# A nanobody against the aromatic patch of D-lyxose ketol-isomerase

A tryptophan on a strand, with aromatic loop residues around it, marks this site on D-lyxose ketol-isomerase from Clostridia. The binder is a nanobody (VHH). All structures and outcomes here are computed predictions, not measurements.

Target sequence: MKRSDIDNAIDWAIECCKRKGVYLPEFAFWSSERWKEEDVKGTTKYMHKVKMGWDVTDYESGDFDHTGCVLFTVRNGEFFKPERGRVYCEKFLMMKAGQMLPCHFHWYKTEDIINRSGGTLRVYLWNSTPEFDGWQKDLKGDVHVLIDSRPVTVAAGGYVDIKPGDSIYITPYMYHAFSAVETDGDLIVGEVSRCNDDANDNNFNPYVNFSKIIEDVPARHILCGGYEQ

Starting nanobody: QVQLVESGGGLVQAGGSLRLSCAASGSILRILPMGWYRQAPGKQRELVAVIRSSGETFYADSVEGRSTISSDNAKNTVYLQLSSLKPEDTAVYYCNAIIIEEGGGGKIQKYWGQGTQVTVSS

Co-folded model of the target and the binder:
Amino acid sequence: MKRSDIDNAIDWAIECCKRKGVYLPEFAFWSSERWKEEDVKGTTKYMHKVKMGWDVTDYESGDFDHTGCVLFTVRNGEFFKPERGRVYCEKFLMMKAGQMLPCHFHWYKTEDIINRSGGTLRVYLWNSTPEFDGWQKDLKGDVHVLIDSRPVTVAAGGYVDIKPGDSIYITPYMYHAFSAVETDGDLIVGEVSRCNDDANDNNFNPYVNFSKIIEDVPARHILCGGYEQ
Amino acid sequence: QVQLVESGGGLVQAGGSLRLSCAASGSILRILPMGWYRQAPGKQRELVAVIRSSGETFYADSVEGRSTISSDNAKNTVYLQLSSLKPEDTAVYYCNAIIIEEGGGGKIQKYWGQGTQVTVSS
Repeated sequence: MKRSDIDNAIDWAIECCKRKGVYLPEFAFWSSERWKEEDVKGTTKYMHKVKMGWDVTDYESGDFDHTGCVLFTVRNGEFFKPERGRVYCEKFLMMKAGQMLPCHFHWYKTEDIINRSGGTLRVYLWNSTPEFDGWQKDLKGDVHVLIDSRPVTVAAGGYVDIKPGDSIYITPYMYHAFSAVETDGDLIVGEVSRCNDDANDNNFNPYVNFSKIIEDVPARHILCGGYEQ
Repeated sequence: QVQLVESGGGLVQAGGSLRLSCAASGSILRILPMGWYRQAPGKQRELVAVIRSSGETFYADSVEGRSTISSDNAKNTVYLQLSSLKPEDTAVYYCNAIIIEEGGGGKIQKYWGQGTQVTVSS
């Protein structure tokens, strides 16, 4: 993705949060210059360590408007040292109407995926096969999930619609893809989970990565995914 | 270095039992799924049993009702109890695991043991 498109996507996400009445912490609004100032003071060491802040990806699709999201990690713990400090993560995902987040499962984290704004959060579900190599979608077995802690059964590859304020509980090894339903407008998703690591804890099917950045302009927003580069 | 070491294989008469063990050692942060595969001569490697970090277990149809997979997380060890053994259970049994290494640097790693021979005589 071009840096200019990334910066514009974050500007849109900030405006989306404002329109929807979702408040972000002050550091969500720091310029790259303010980040440099705070880095010099040494006040941001933990934030870098646990990758707090903005990220943006189109999952290598080349089509951000249909496959992609803007992410903001509000708080996190150390994924590789999960008994130290904070043992949980909170993220927001800002999605344009019609955007899809590709199908994946998590190896480690459990999470609640929450509709925090308006629009409709559509979640597609599969179990994973027990086969050690390849870990495929189970195309036959019913999926058992909790919607606000109430049991719900979904056919393989089926979906549930999560209304504003409602949530779905996702466990490790459970394949999920989700979208902002196009006819229902923009969506802000909340995630409350165990410690998050977007580089290590995701198993995408089909395989994708977060997109590489083309530095066409100086960055206006700092991305948390780049802290170790 | 992470290593998986199988033990408990050997020769057994049909109708007998064996307990296979697989111990993981090295710089391990977290073990995710662990399991057992087997390969008979001239055949493809096949799943026998898997235990996930959640405690959820899966068994191949060929051993269901005759096998139990369990784990001892304090010892980083998985066990496969096989009973009512048949000559067709003769194979090399391989342990495997998906492991996050301590201090890892961003990769989930797949490990296989060297295998242990199980031979079931009539």

Numbering is sequential along each chain, with no antibody scheme. The strand tryptophan is the target's Trp135, and its loops contribute Phe80, Trp107, Tyr108, Phe132 and Tyr173. Each variant is built on the current lead and compared with it.

## CDR1 and the aromatic patch

Arg30Leu replaces a binder arginine lying against the target's Tyr108. The change renders the binder more potent in predicted binding, and this variant becomes the current lead. Leu30 meets the target's Phe80 instead, a nonpolar pairing that may outweigh the lost hydrogen bond from binder Arg52 to the target's Ser128 backbone.

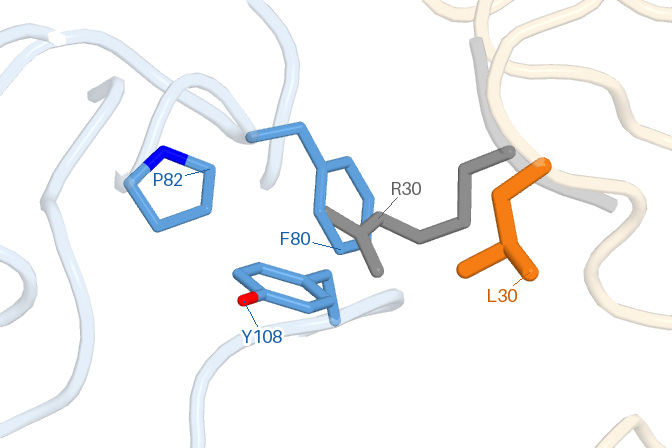
Arg30Leu, with the old side chain gray, the new one orange, and target Phe80, Pro82 and Tyr108 blue. Here and below, any dashes link polar atoms that lie close in one sampled model; some don't hold up in repeat predictions, and the text doesn't count them.

Pro33Asn/Ile98Val/Ile108Pro alters a CDR1 proline touching the target's Trp135 and Tyr173, and two CDR3 isoleucines on its Trp107, with Ile108 also reaching Asn200 and Asp201. Predicted binding goes up sharply, and all three changes are carried forward.

Asn33 stays on Trp135 and hydrogen-bonds to Tyr173, Val98 retains Trp107, and Pro108 retains Trp107 and Asn200. Elsewhere, the binder's Leu32 backbone bonds to Tyr173, its Tyr37 bonds to the target's Glu131 backbone, and its Ile100 reaches Tyr108. The added hydrogen bonds plausibly help, but no single change can take the credit.

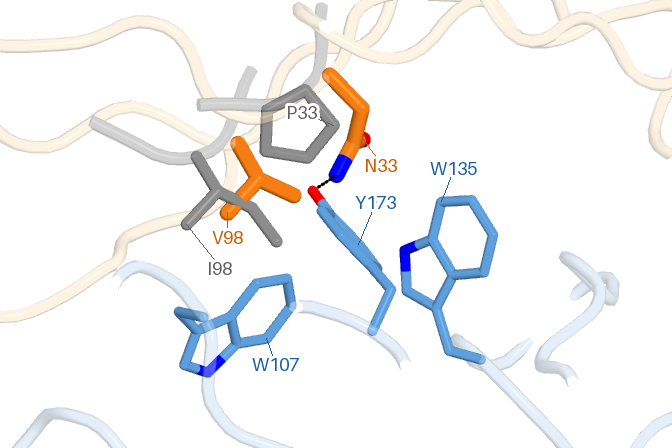
Pro33Asn and Ile98Val with target Trp107, Trp135 and Tyr173.

Leu29Gly removes a side chain resting on the target's Phe80. After this change, the binder is predicted to bind far more loosely. Gly29 has no lasting contact, so the cost probably comes from lost nonpolar packing, perhaps with a floppier CDR1.

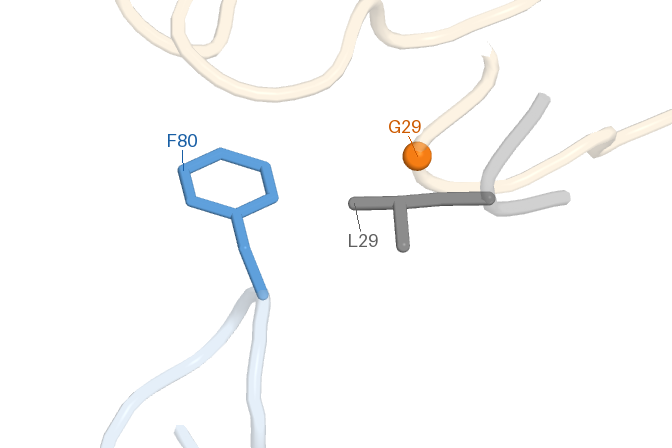
Leu29Gly beside target Phe80.

## CDR2 at the target's Pro130 and Trp135

Phe58Val puts a short, branched side chain in place of a binder ring lying on Pro130 and Trp135. In the model, this form performs far worse than the current lead. No reliable binding arrangement emerges, perhaps because valine cannot span the two target rings.

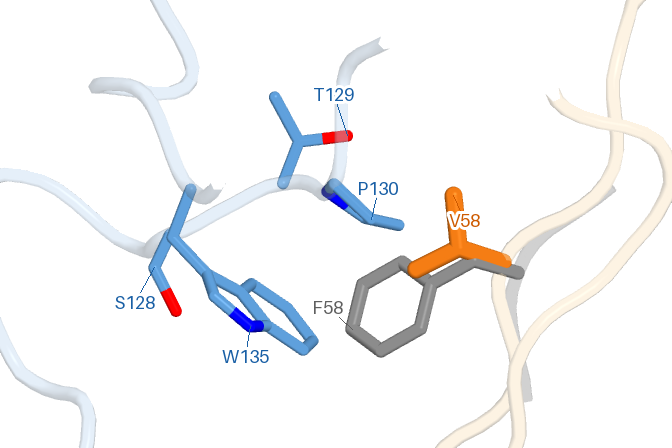
Phe58Val laid onto the earlier design's pose, with target Ser128, Thr129, Pro130 and Trp135.

Phe58Arg exchanges the same ring for a long, charged side chain. The prediction places it far below the current lead. The binder docks differently, with Arg58 only grazing the target's Phe132, which suggests that length cannot substitute for a nonpolar face.

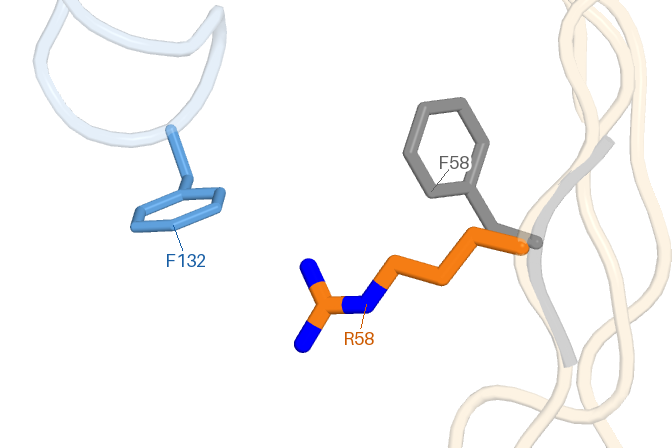
Phe58Arg near target Phe132, with the old binder laid onto the new pose.

Leu29Met/Val50Phe/Lys107Asn changes the binder's leucine on Phe80, its valine on Pro130 and Trp135, and a CDR3 lysine that brushes Asn200. The combination makes for a much worse predicted binder. Met29 and Phe50 keep those partners and Asn107 hydrogen-bonds to the target's Tyr207, but binder Arg52 loses Trp135 and Phe58 loses both Pro130 and Trp135. The new ring may crowd out its neighbours, though its effect is not isolated.

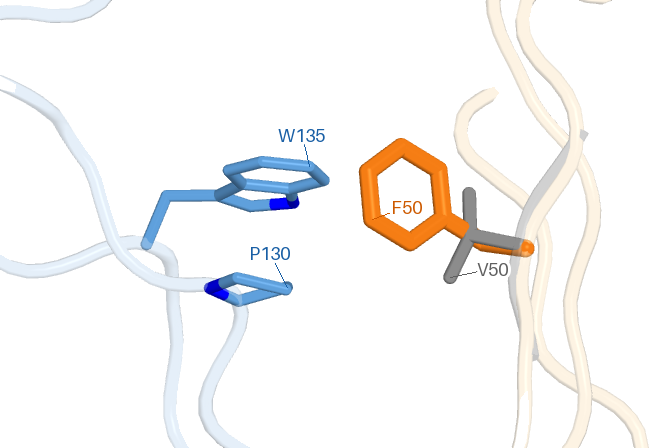
Val50Phe with target Pro130 and Trp135, the old binder laid onto the new pose.

## Around the target's Trp107, Tyr108 and Trp135

Leu32Ile reshapes a CDR1 residue that sits on Trp107 and bonds through its backbone to the target's Tyr173. It renders the binder far less potent in modelled binding. Ile32 keeps both contacts and also leans on Tyr173, but the binder shifts: its Leu29 leaves Phe80, and its Asn33 loses Trp135 and Tyr173. Branching nearer the backbone may be enough to unseat the loop.

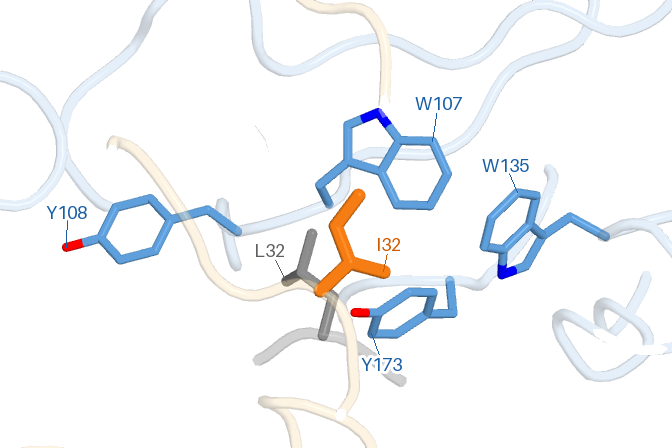
Leu32Ile among target Trp107, Tyr108, Trp135 and Tyr173.

Leu29Met/Ile100Leu/Gly106Ile alters the binder's leucine on Phe80, its isoleucine on Phe80 and Tyr108, and a glycine whose backbone bonds to Tyr108. Computed binding goes down steeply. Met29 holds Phe80, Leu100 merely skims Trp107, and Ile106 meets the target's Phe79, Asn200 and Asp201. The binder shifts and loses the hydrogen bonds of its Asn33 and Tyr37, which the new packing apparently cannot repay.

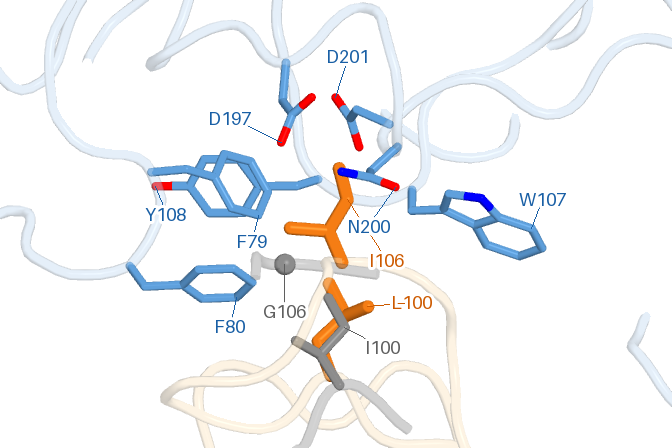
Gly106Ile and Ile100Leu with target Phe79, Phe80, Trp107, Tyr108, Asn200 and Asp201.

Leu32Val/Phe58Leu/Gly106Lys involves all three CDRs: the leucine at the target's Trp107 and Tyr173, the ring on Pro130 and Trp135, and the glycine bonded to Tyr108. Afterwards, the binder is expected to bind much more loosely. The model cannot place it with confidence, so contacts cannot apportion the blame.

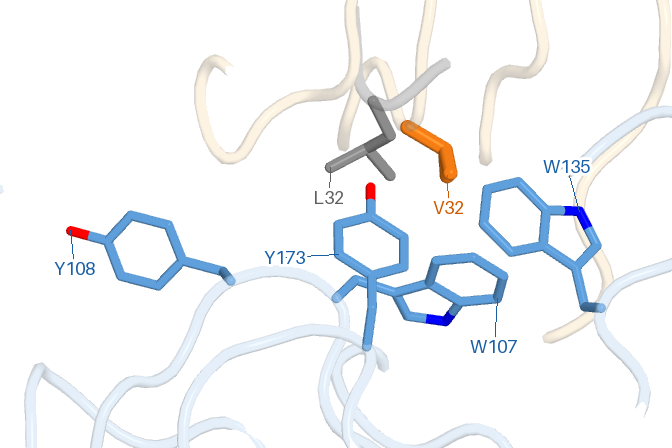
Leu32Val with target Trp107, Tyr108, Trp135 and Tyr173.

Phe58Leu alone replaces the ring on Pro130 and Trp135 with an aliphatic group. This form is predicted to perform far worse than the current lead. Its placement is also uncertain, suggesting that hydrophobicity is not enough here and that this change could account for the preceding result.

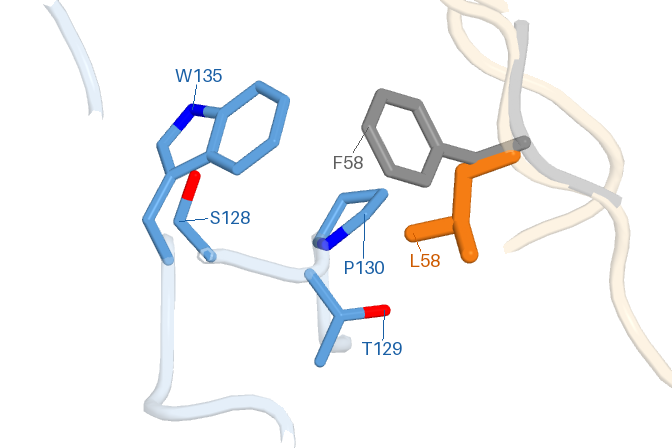
Phe58Leu laid onto the earlier design's pose, with target Ser128, Thr129, Pro130 and Trp135.

Gly106Phe adds a ring to the CDR3 glycine bonded to the target's Tyr108. Modelling places it far below the current lead. Phe106 reaches the target's Phe79, Phe80, Asn200 and Asp201, but the binder shifts and loses the Asn33 and Tyr37 hydrogen bonds. The resemblance to the variant containing Ile106 suggests that bulk here levers the binder out of position.

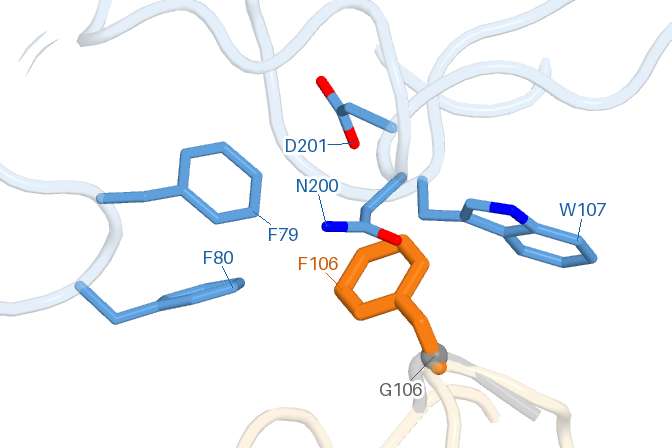
Gly106Phe with target Phe79, Phe80, Trp107, Asn200 and Asp201, the old binder laid onto the new pose.

Phe58Met offers Pro130 and Trp135 a flexible nonpolar chain instead of the ring. It makes for a much worse binder in the prediction. No dependable docking results, consistent with a need for a flat aromatic surface.

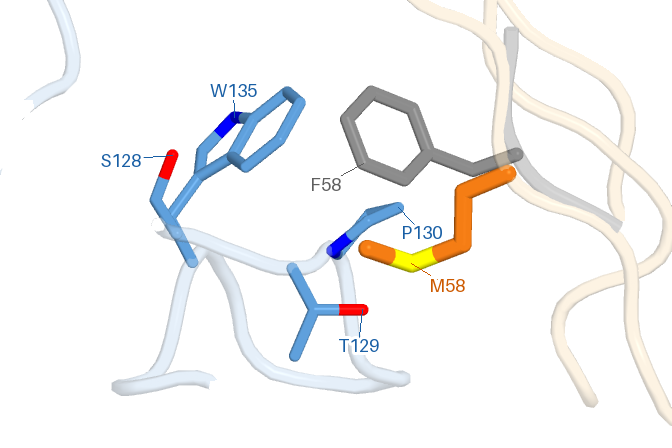
Phe58Met laid onto the earlier design's pose, with target Ser128, Thr129, Pro130 and Trp135.

## The target's Tyr173 and the edges of the site

Asn33Ala removes the binder amide that rests on Trp135 and hydrogen-bonds to Tyr173. This renders the binder far less potent in computed binding. Ala33 makes no stable contact, and the binder shifts, its Arg45 leaving Phe132 and its Leu47 leaving Pro130. The asparagine therefore seems to help position the wider interface.

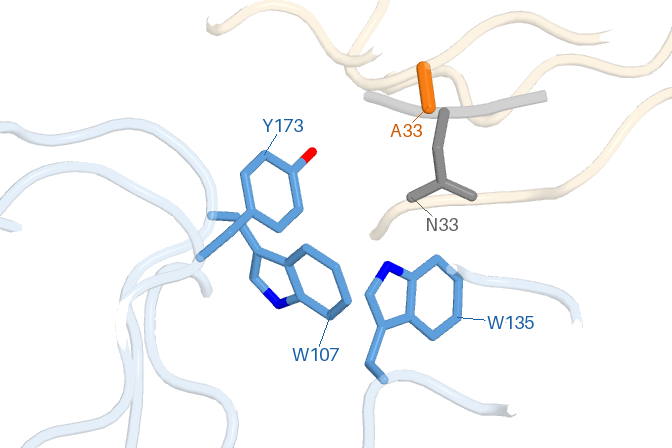
Asn33Ala with target Trp107, Trp135 and Tyr173.

Leu29Gly/Asn33Trp/Pro108Tyr changes that asparagine along with the binder's leucine on Phe80 and its proline on Trp107 and Asn200. Predicted binding goes down by a wide margin. No trustworthy complex is found, and since Leu29Gly is costly alone, the part played by the two new rings is unknown.

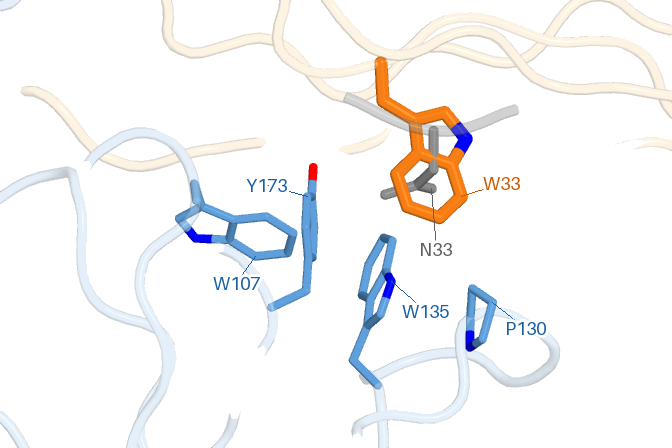
Asn33Trp with target Trp107, Pro130, Trp135 and Tyr173.

Leu29Ile/Ile100Phe/Gly105Asn alters the binder's leucine on Phe80, its isoleucine on Phe80 and Tyr108, and a glycine whose backbone bonds to Asn200. After these changes, the modelled binder holds far more loosely. Ile29 keeps Phe80, Phe100 moves to the target's Phe79 and Asn200, and Asn105 has no regular partner. Binder Gly106 also loses its Tyr108 bond and Pro108 leaves Asn200, pointing to a disturbed CDR3 without singling out one change.

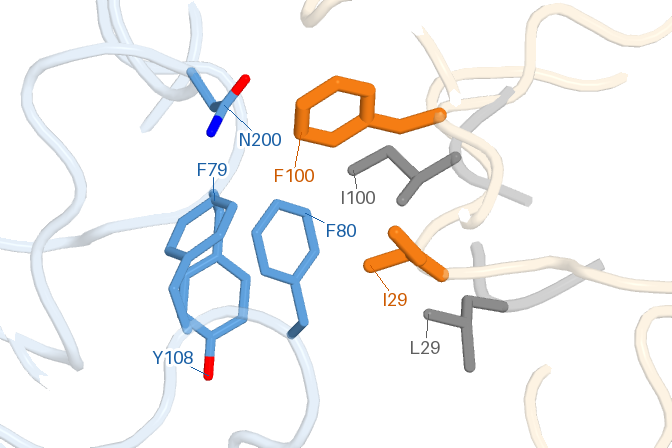
Ile100Phe and Leu29Ile with target Phe79, Phe80, Tyr108 and Asn200.

Ser54Asp adds negative charge at a CDR2 position with no persistent target contact. This form performs better than the current lead in the prediction and replaces it. Asp54 has no persistent partner either, so contacts do not explain the gain.

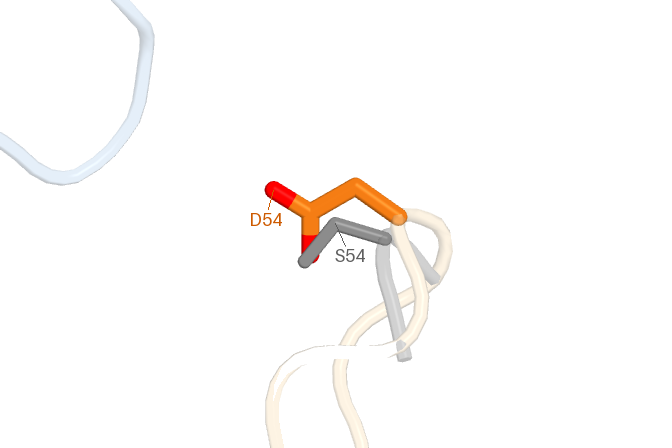
Ser54Asp, with no target residue close enough to be drawn.

## The whole interface

The best design carries Arg30Leu/Pro33Asn/Ser54Asp/Ile98Val/Ile108Pro. It is predicted to bind far better than the start, with a confidently modelled interface.

Final nanobody: QVQLVESGGGLVQAGGSLRLSCAASGSILLILNMGWYRQAPGKQRELVAVIRSDGETFYADSVEGRSTISSDNAKNTVYLQLSSLKPEDTAVYYCNAVIIEEGGGGKPQKYWGQGTQVTVSS

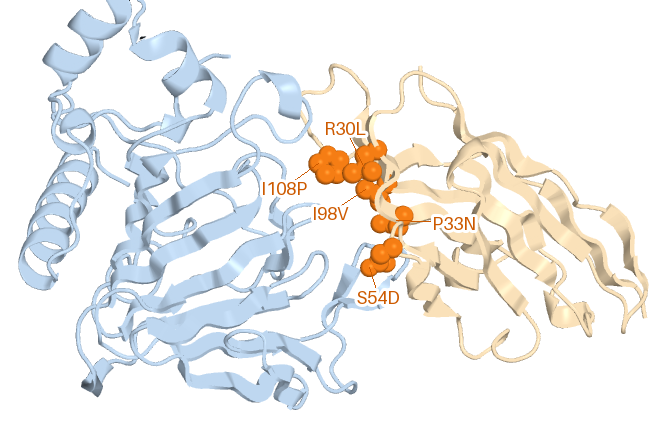
The final complex, with the target pale blue, the binder pale orange, and side chains that differ from the start as orange spheres.

The predictions favor aliphatic side chains of moderate size against the target's loop aromatics: binder Leu29 and Leu30 on Phe80, Leu32, Val98 and Pro108 on Trp107, and Ile100 across Phe80 and Tyr108. At the target's Pro130 and Trp135, they favor the ring of Phe58 beside a small Val50. Binder Arg52 covers Trp135 and Tyr173, while the unvaried framework residues Tyr37, Arg45, Leu47 and Trp112 meet the target from Pro130 to Phe132.

Among polar features, they favor the Asn33 amide and Leu32 backbone bonding to Tyr173, and glycines at 105 and 106 bonding to the target's Asn200 and Tyr108. Asp54 is preferred for reasons unknown.

They argue against stripping the side chain at binder position 29 or 33, isoleucine at 32, a non-aromatic residue at 58, and bulk at 106 or, less certainly, at 50. In these models, new packing does not pay when it displaces the existing hydrogen bonds and ring contacts.